The target was a DUF2004 domain-containing protein from Pseudomonas.

Target sequence: MNHLEEEIDEAIKTLGIDSRKLEAEELTALITALTNTFFKSESNVLDPVELNETNTEHNPNFWKEIQQRIHKKDLTLLAFDSRYSAWEVENPQNLASILGETTGYPFWVTDSNLTLLVHMDDHDCVIWA

Starting minibinder sequence: MSRARALDLLRRFFSYIAEEGLVYSELVRISKVLERAGLTVGELREVAREFLSEEETEEFIRKFREFLRRRNQ

Modelled complex:
Amino acid sequence: MNHLEEEIDEAIKTLGIDSRKLEAEELTALITALTNTFFKSESNVLDPVELNETNTEHNPNFWKEIQQRIHKKDLTLLAFDSRYSAWEVENPQNLASILGETTGYPFWVTDSNLTLLVHMDDHDCVIWA
Amino acid sequence: MSRARALDLLRRFFSYIAEEGLVYSELVRISKVLERAGLTVGELREVAREFLSEEETEEFIRKFREFLRRRNQ
Repeated sequence: MNHLEEEIDEAIKTLGIDSRKLEAEELTALITALTNTFFKSESNVLDPVELNETNTEHNPNFWKEIQQRIHKKDLTLLAFDSRYSAWEVENPQNLASILGETTGYPFWVTDSNLTLLVHMDDHDCVIWA
Repeated sequence: MSRARALDLLRRFFSYIAEEGLVYSELVRISKVLERAGLTVGELREVAREFLSEEETEEFIRKFREFLRRRNQ
């Protein structure tokens, strides 16, 4: 049962944010592209241990700093709860709003050109790839 | 996060805990709900009582306070 996907869908609807949830084939393609771009090898799993080069920081406030830290538009939010789900989000302000209306969970953020990949884990560790 | 949404999310999490037991990710999720909605541990206890026995509620609160202590390093 994917309670996290439902929680995020509800937040997006409540906030009135224009967002598109990726279909299964698109999501698989995105994960493959991300692992080819940022990870040691192509995979269908986003494991932070497998990232090529990283900079890390402990930042419990990252979710509300998104608009100061990420300057790119056309972002994608990815989360995992028994399976991956992903949402296109137009801008960092909308992403911060979604994170502020949902609970704490590990997530990934990338951009449409795959120039950015950032992960926040369950220990408030922010990992920049 | 509005108070109404926060209470709804907390009730969902306690129903999961009552059925399946407490896992670490739920402590993280609950802690962020309290922070984002400005709820107190006392308010959290009151929601927990709706789903858990008095003994289970106090055990949850004890674990949650320890979790918070550990995150403050």

All structures and outcomes reported here were computed with a structural model and have not been verified by measurement.

The predicted outcome of the binder edit R5Q for engagement of the target was a loss, and the starting design remained the baseline. R5, in helix 1, had formed salt bridges with target E10 and E101 and hydrogen bonds to the backbone of target E7 and E101. Glutamine could not be placed reliably. It can donate hydrogen bonds but has no charge, which suggested that this acidic patch called for a positive side chain.

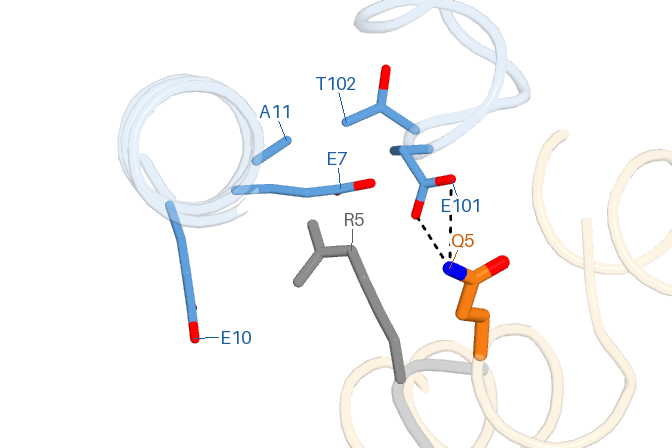
Binder edit R5Q, with the old side chain in gray, the new one in orange, and target E7, E10, A11, E101 and T102 in blue. The close-ups each come from a single predicted structure, whose polar contacts are dashed; a bond that most other predictions lack is treated as absent in the text.

With Y16E and E26Y, predicted affinity improved over the baseline, and both edits were carried forward. In binder helix 1, Y16 had lain against target H3 and hydrogen-bonded to it, whereas E16 only grazed it. Binder position 26, in helix 2, made no lasting contact with the target before or after. The hold on target H3 thus appeared dispensable, but the contacts did not explain the gain, and neither edit was tested alone.

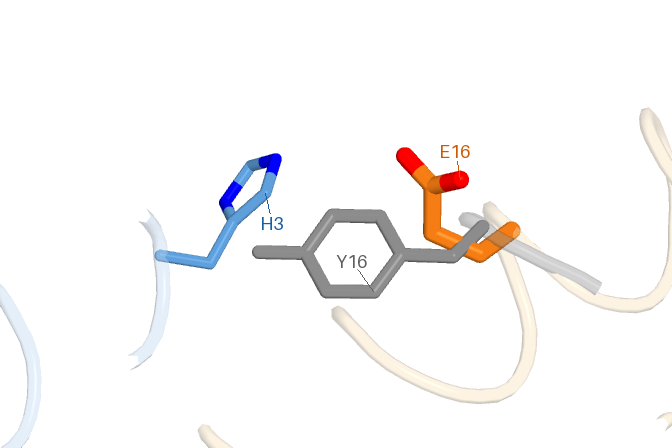
Binder edit Y16E beside target H3.

In the computational screen, L9N was predicted to weaken binding, and it was not kept. L9, in binder helix 1, had rested against target E7, while asparagine lay against target T103 instead. Nearby, binder M1 lost its packing with target E101, binder R5 its hydrogen bond to the target E7 backbone, and binder R12 its salt bridge with target E10. The nonpolar bulk of leucine probably helped seat the helix so that these neighbors could reach their partners.

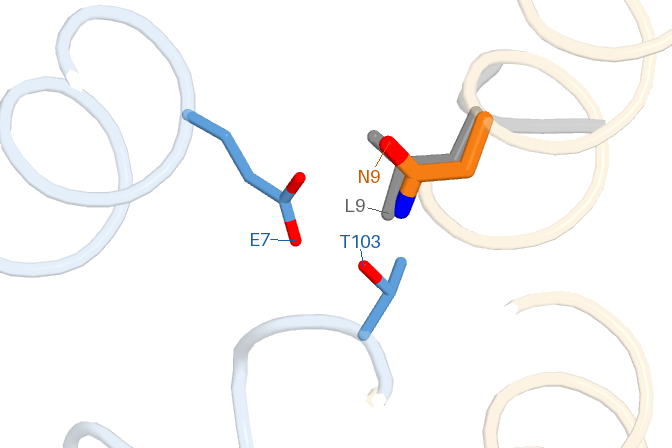
Binder edit L9N with target E7 and T103.

Together, R5W and Y24R were strongly unfavorable for modelled binding and were discarded. Tryptophan removed the charge that binder R5 had offered target E10 and E101. In binder helix 2, arginine replaced a tyrosine that had both packed against target H123 and hydrogen-bonded to it. Neither new side chain had a well-defined position, and the loss could have come from either edit or both.

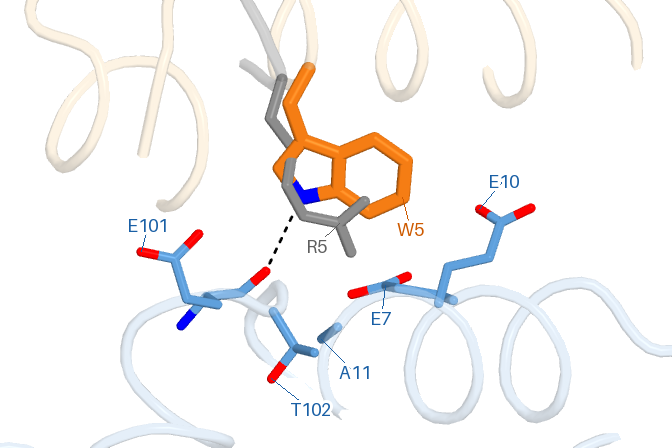
Binder edit R5W with target E7, E10 and E101.

The computed outcome of K32R with R71Y was a large loss of target engagement, so the baseline stood. Binder K32 in helix 2 and R71 in helix 4 had each formed a salt bridge with target D124. K32 had also leaned on target G104, and R71 had hydrogen-bonded to the target D122 backbone. The placement of both replacements was uncertain. Tyrosine gave up a positive charge, while arginine kept one on a bulkier group, and their effects could not be separated.

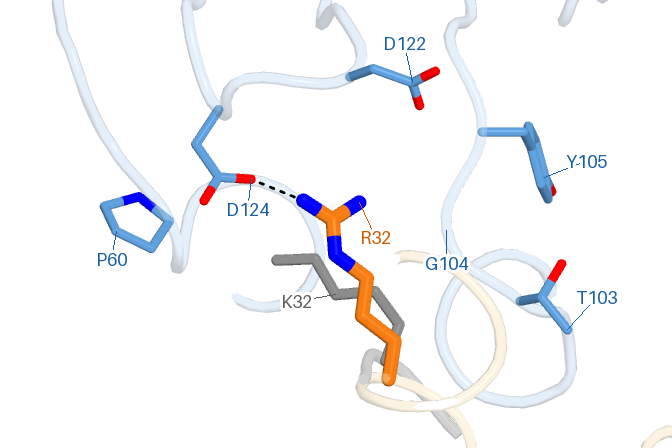
Binder edit K32R with target P60, G104, D122 and D124.

With R5E, predicted affinity fell sharply from the baseline, and the edit was rejected. The model gave no dependable position for the glutamate, which put a negative charge where binder R5 had paired with target E10 and E101. Repulsion would plausibly explain why reversing the charge brought a large loss, whereas neutralizing it with glutamine had brought a more moderate one.

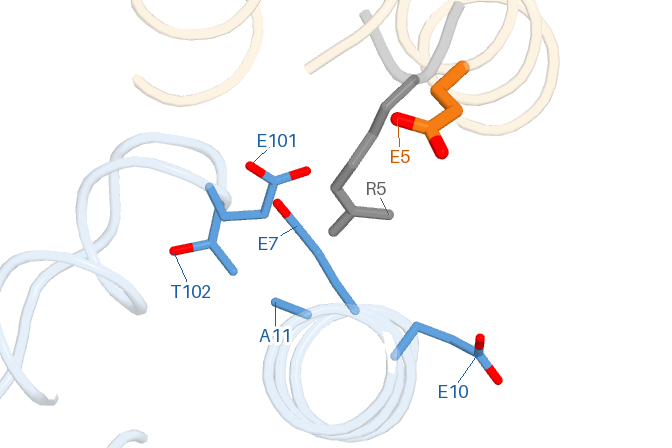
Binder edit R5E with target E7, E10 and E101.

The Y24H variant was predicted to bind more weakly and was set aside. Binder Y24 had supplied packing and a hydrogen bond to target H123, but histidine only brushed target D122 and H123. Although also aromatic and able to hydrogen-bond, histidine is shorter and probably lacked the necessary reach.

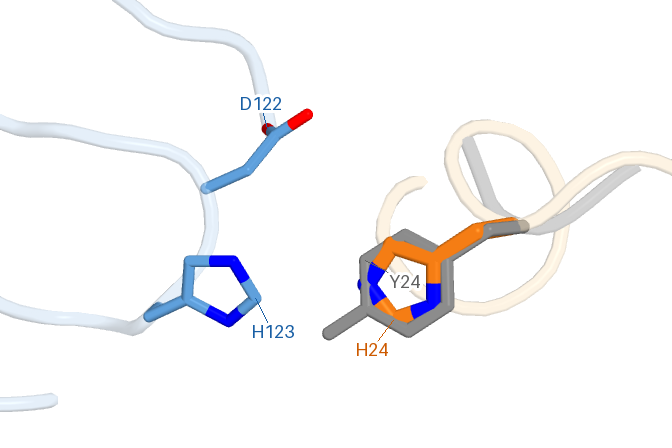
Binder edit Y24H beside target D122 and H123.

The combination of V28A and R71P was highly unfavorable for predicted binding and was not adopted. V28, in binder helix 2, had sat against target G104 and D122, while binder R71 had engaged target D124 and the D122 backbone. Neither new residue could be located with confidence. Alanine offers less packing surface, and proline both removes the charge and tends to disrupt a helix, so either edit could have contributed.

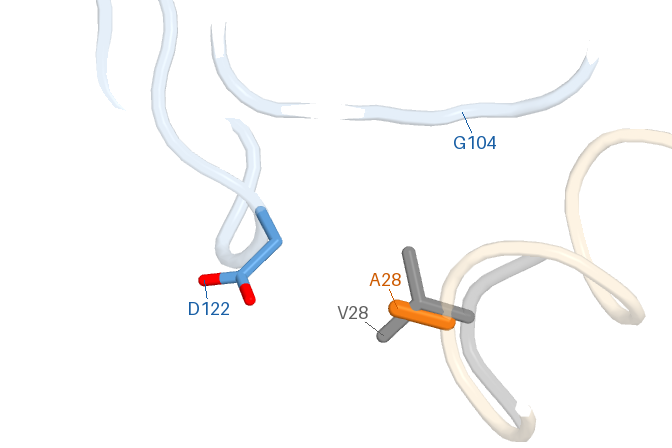
Binder edit V28A with target G104 and D122.

The predicted outcome of R36K was a large improvement in target engagement, and this variant became the baseline. In binder helix 2, lysine reproduced the contacts of arginine, packing against target W63 and G100 and hydrogen-bonding to the backbone of target L99, T102 and T103. One helical turn away, binder K32 gained a hydrogen bond to the target P60 backbone. The compact ammonium group of lysine may have fitted the cluster of backbone carbonyls better and let the helix settle, although the contacts changed little for so large a gain.

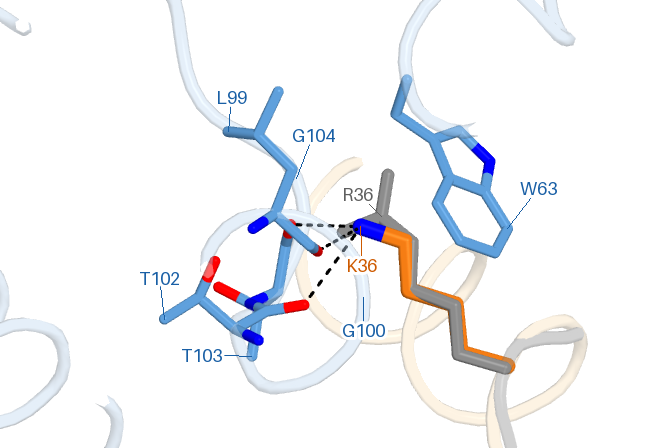
Binder edit R36K with target W63, L99, G100, T102 and T103.

With V28H and R29H, both in binder helix 2, computed affinity diminished greatly versus the baseline, and neither edit was kept. H28 stayed against target D122 and added a hydrogen bond to its backbone, but lacked the valine's contact with target G104. H29 lay against target G104, giving up the arginine's salt bridge with target D81 and packing with target T103. Binder Y24 lost its contacts with target D122 and its hydrogen bond to target H123. Binder L9 gained contact with target T103, while binder D8 came close to the like-charged target E10. The two rings may have crowded this face of the helix and displaced Y24.

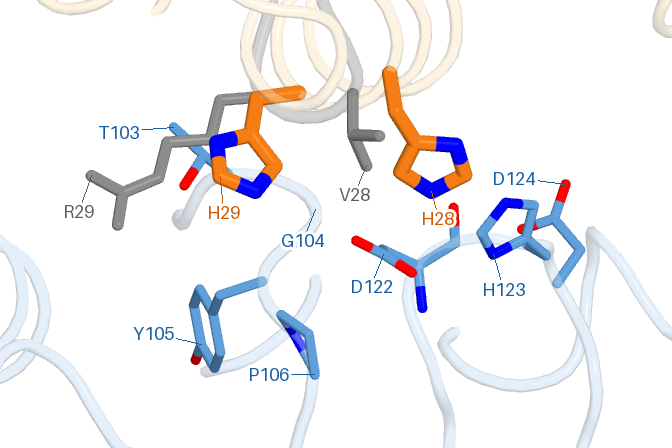
Binder edits V28H and R29H with target T103, G104, D122 and H123.

The variant carrying M1Y and K32V was predicted to bind far more weakly, leaving the baseline in place. M1, in the binder's N-terminal loop, had rested on target E101 and T102. Binder K32 had reached target G104, D124 and the P60 backbone. Neither replacement adopted a reliable conformation. A valine side chain can form neither a salt bridge nor a hydrogen bond, which offered one explanation, but the tyrosine may also have contributed.

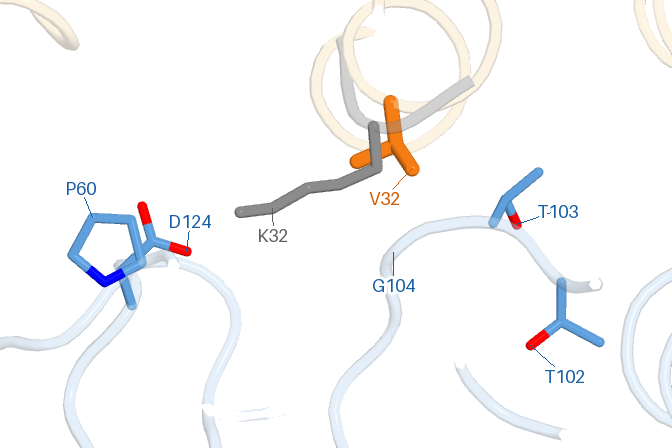
Binder edit K32V with target P60, G104 and D124.

F13Q together with R65K was favorable for predicted binding, and both edits entered the baseline. In binder helix 1, F13 had pressed against target T103, which glutamine only skimmed. Binder position 65, in helix 4, had no persistent target contact in either form. Binder L9 gained packing with target T102 and T103, and binder M1 gained a backbone hydrogen bond to target E101. In exchange, binder R5 lost its salt bridge with target E101, and binder R71 its packing with target H123. Removing the phenyl ring may have let L9 move in, though the gain could not be assigned to either edit.

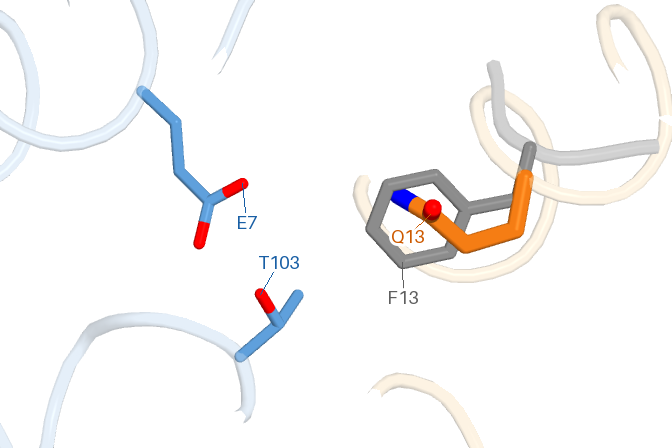
Binder edit F13Q with target E7 and T103.

For M1H, the modelled outcome was a loss of target engagement, and methionine was retained. Histidine still lay against target E101 but lacked the backbone hydrogen bond to it and the packing with target T102. Binder R5 and Y24 also lost their hydrogen bonds to the backbone of target E7 and D122, respectively. Flexible methionine probably followed this surface more closely than a rigid ring could.

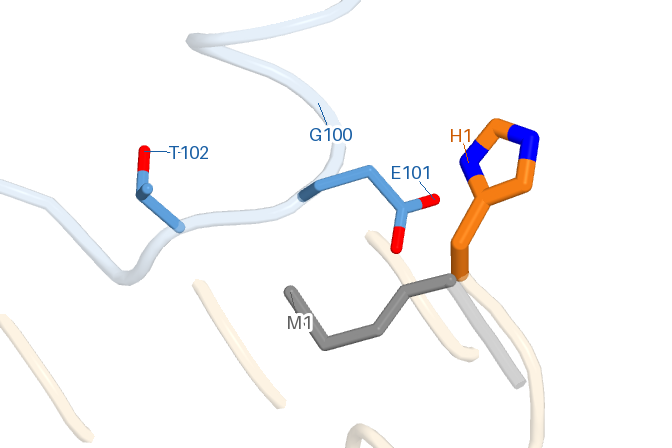
Binder edit M1H with target G100, E101 and T102.

With R12K and E20F, both in binder helix 1, predicted affinity stayed about level with the baseline, and the edits were not carried forward. K12 preserved the salt bridge with target E10, suggesting that either positive residue could serve. F20 reached the target's own M1, whereas E20 had made no sustained contact, but the added packing came with no clear net benefit.

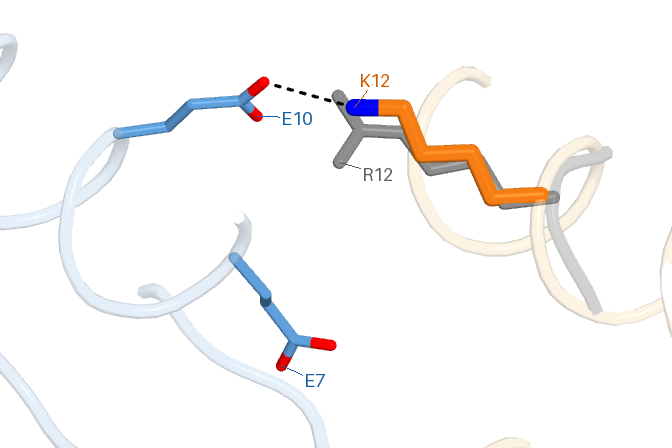
Binder edit R12K with target E7 and E10.

In the screen, M1F was predicted to weaken binding and was rejected. Phenylalanine kept the backbone hydrogen bond and packing with target E101, but both it and binder L9 lost their packing with target T102. A new hydrogen bond from binder E16 to target H3 and a salt bridge from binder R29 to target D81 apparently did not compensate. As with histidine, the ring seemed unable to cover target T102 as methionine had.

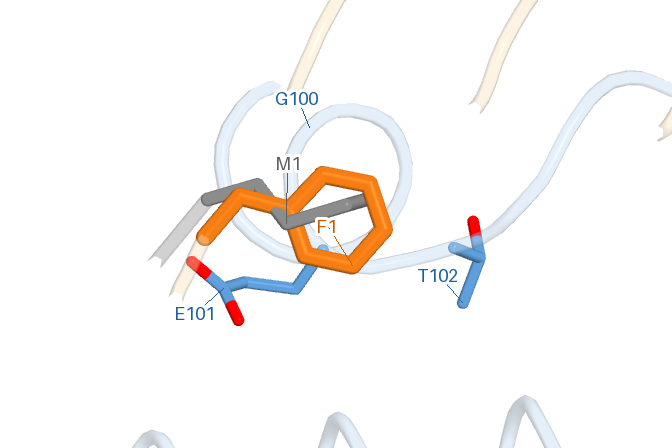
Binder edit M1F with target G100, E101 and T102.

L9V was unfavorable for computed binding, and the baseline was unchanged. Binder L9 had spanned target E7, T102 and T103, whereas valine made only glancing contact with T103. Binder R5 regained packing and a salt bridge with target E101 but lost its bonds to target E10 and the E7 backbone. Binder E16 gained a hydrogen bond to target H3, and binder Y24 lost one to the target D122 backbone. Taken with L9N, this suggested that the position depended on the size and shape of leucine, and that being nonpolar was not enough.

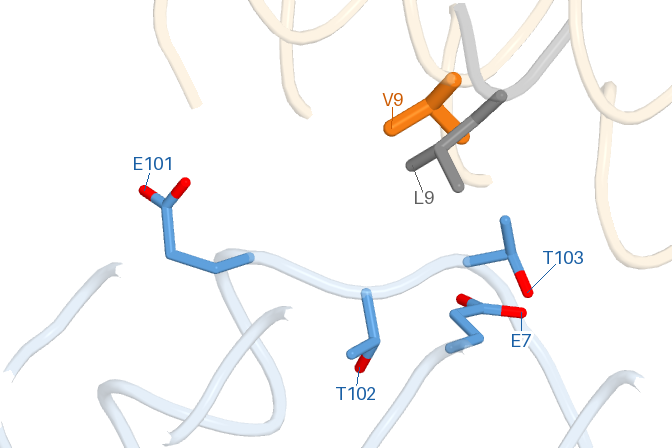
Binder edit L9V with target E7, E101, T102 and T103.

The best design overall carried Y16E, E26Y, R36K, F13Q and R65K. It was predicted to bind far better than the starting design, and its interface was modelled with confidence.

Final sequence: MSRARALDLLRRQFSEIAEEGLVYSYLVRISKVLEKAGLTVGELREVAREFLSEEETEEFIRKFKEFLRRRNQ

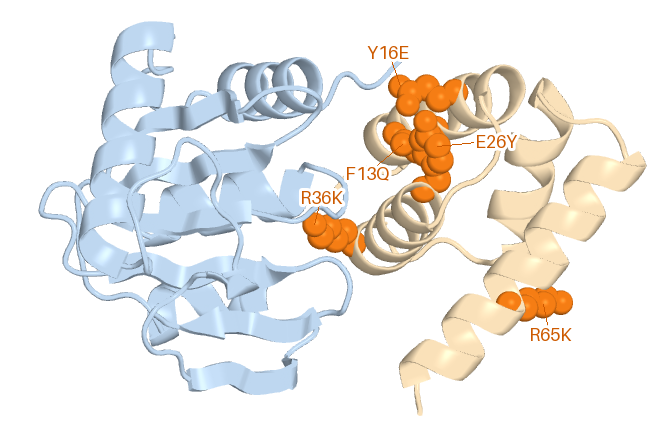
The final complex, with the target in pale blue, the binder in pale orange and the side chains that differ from the start as orange spheres.

Overall, the predictions favored a binder that met the target's acidic side chains and exposed backbone with positive charge. This meant arginine at binder position 5 and arginine or lysine at 12, facing target E10, along with binder K32 and R71 facing target D124, although the last two were only edited alongside other changes. The clearest single gain came from lysine at binder position 36, against target W63 and the backbone of L99, T102 and T103.

For packing, the predictions favored flexible methionine at binder position 1 and leucine at 9, covering target E101 to T103, and tyrosine at 24, reaching target D122 and H123. Binder V28, R29 and the untested V33 completed this surface, while aromatic residues at binder positions 13 and 16 appeared unnecessary. The predictions argued against removing or reversing the charge at binder position 5, placing a ring at 1, or shortening the side chain at 9 or 24. On the less specific evidence of paired edits, they also disfavored histidines at 28 and 29 and changes to the basic residues facing target D124.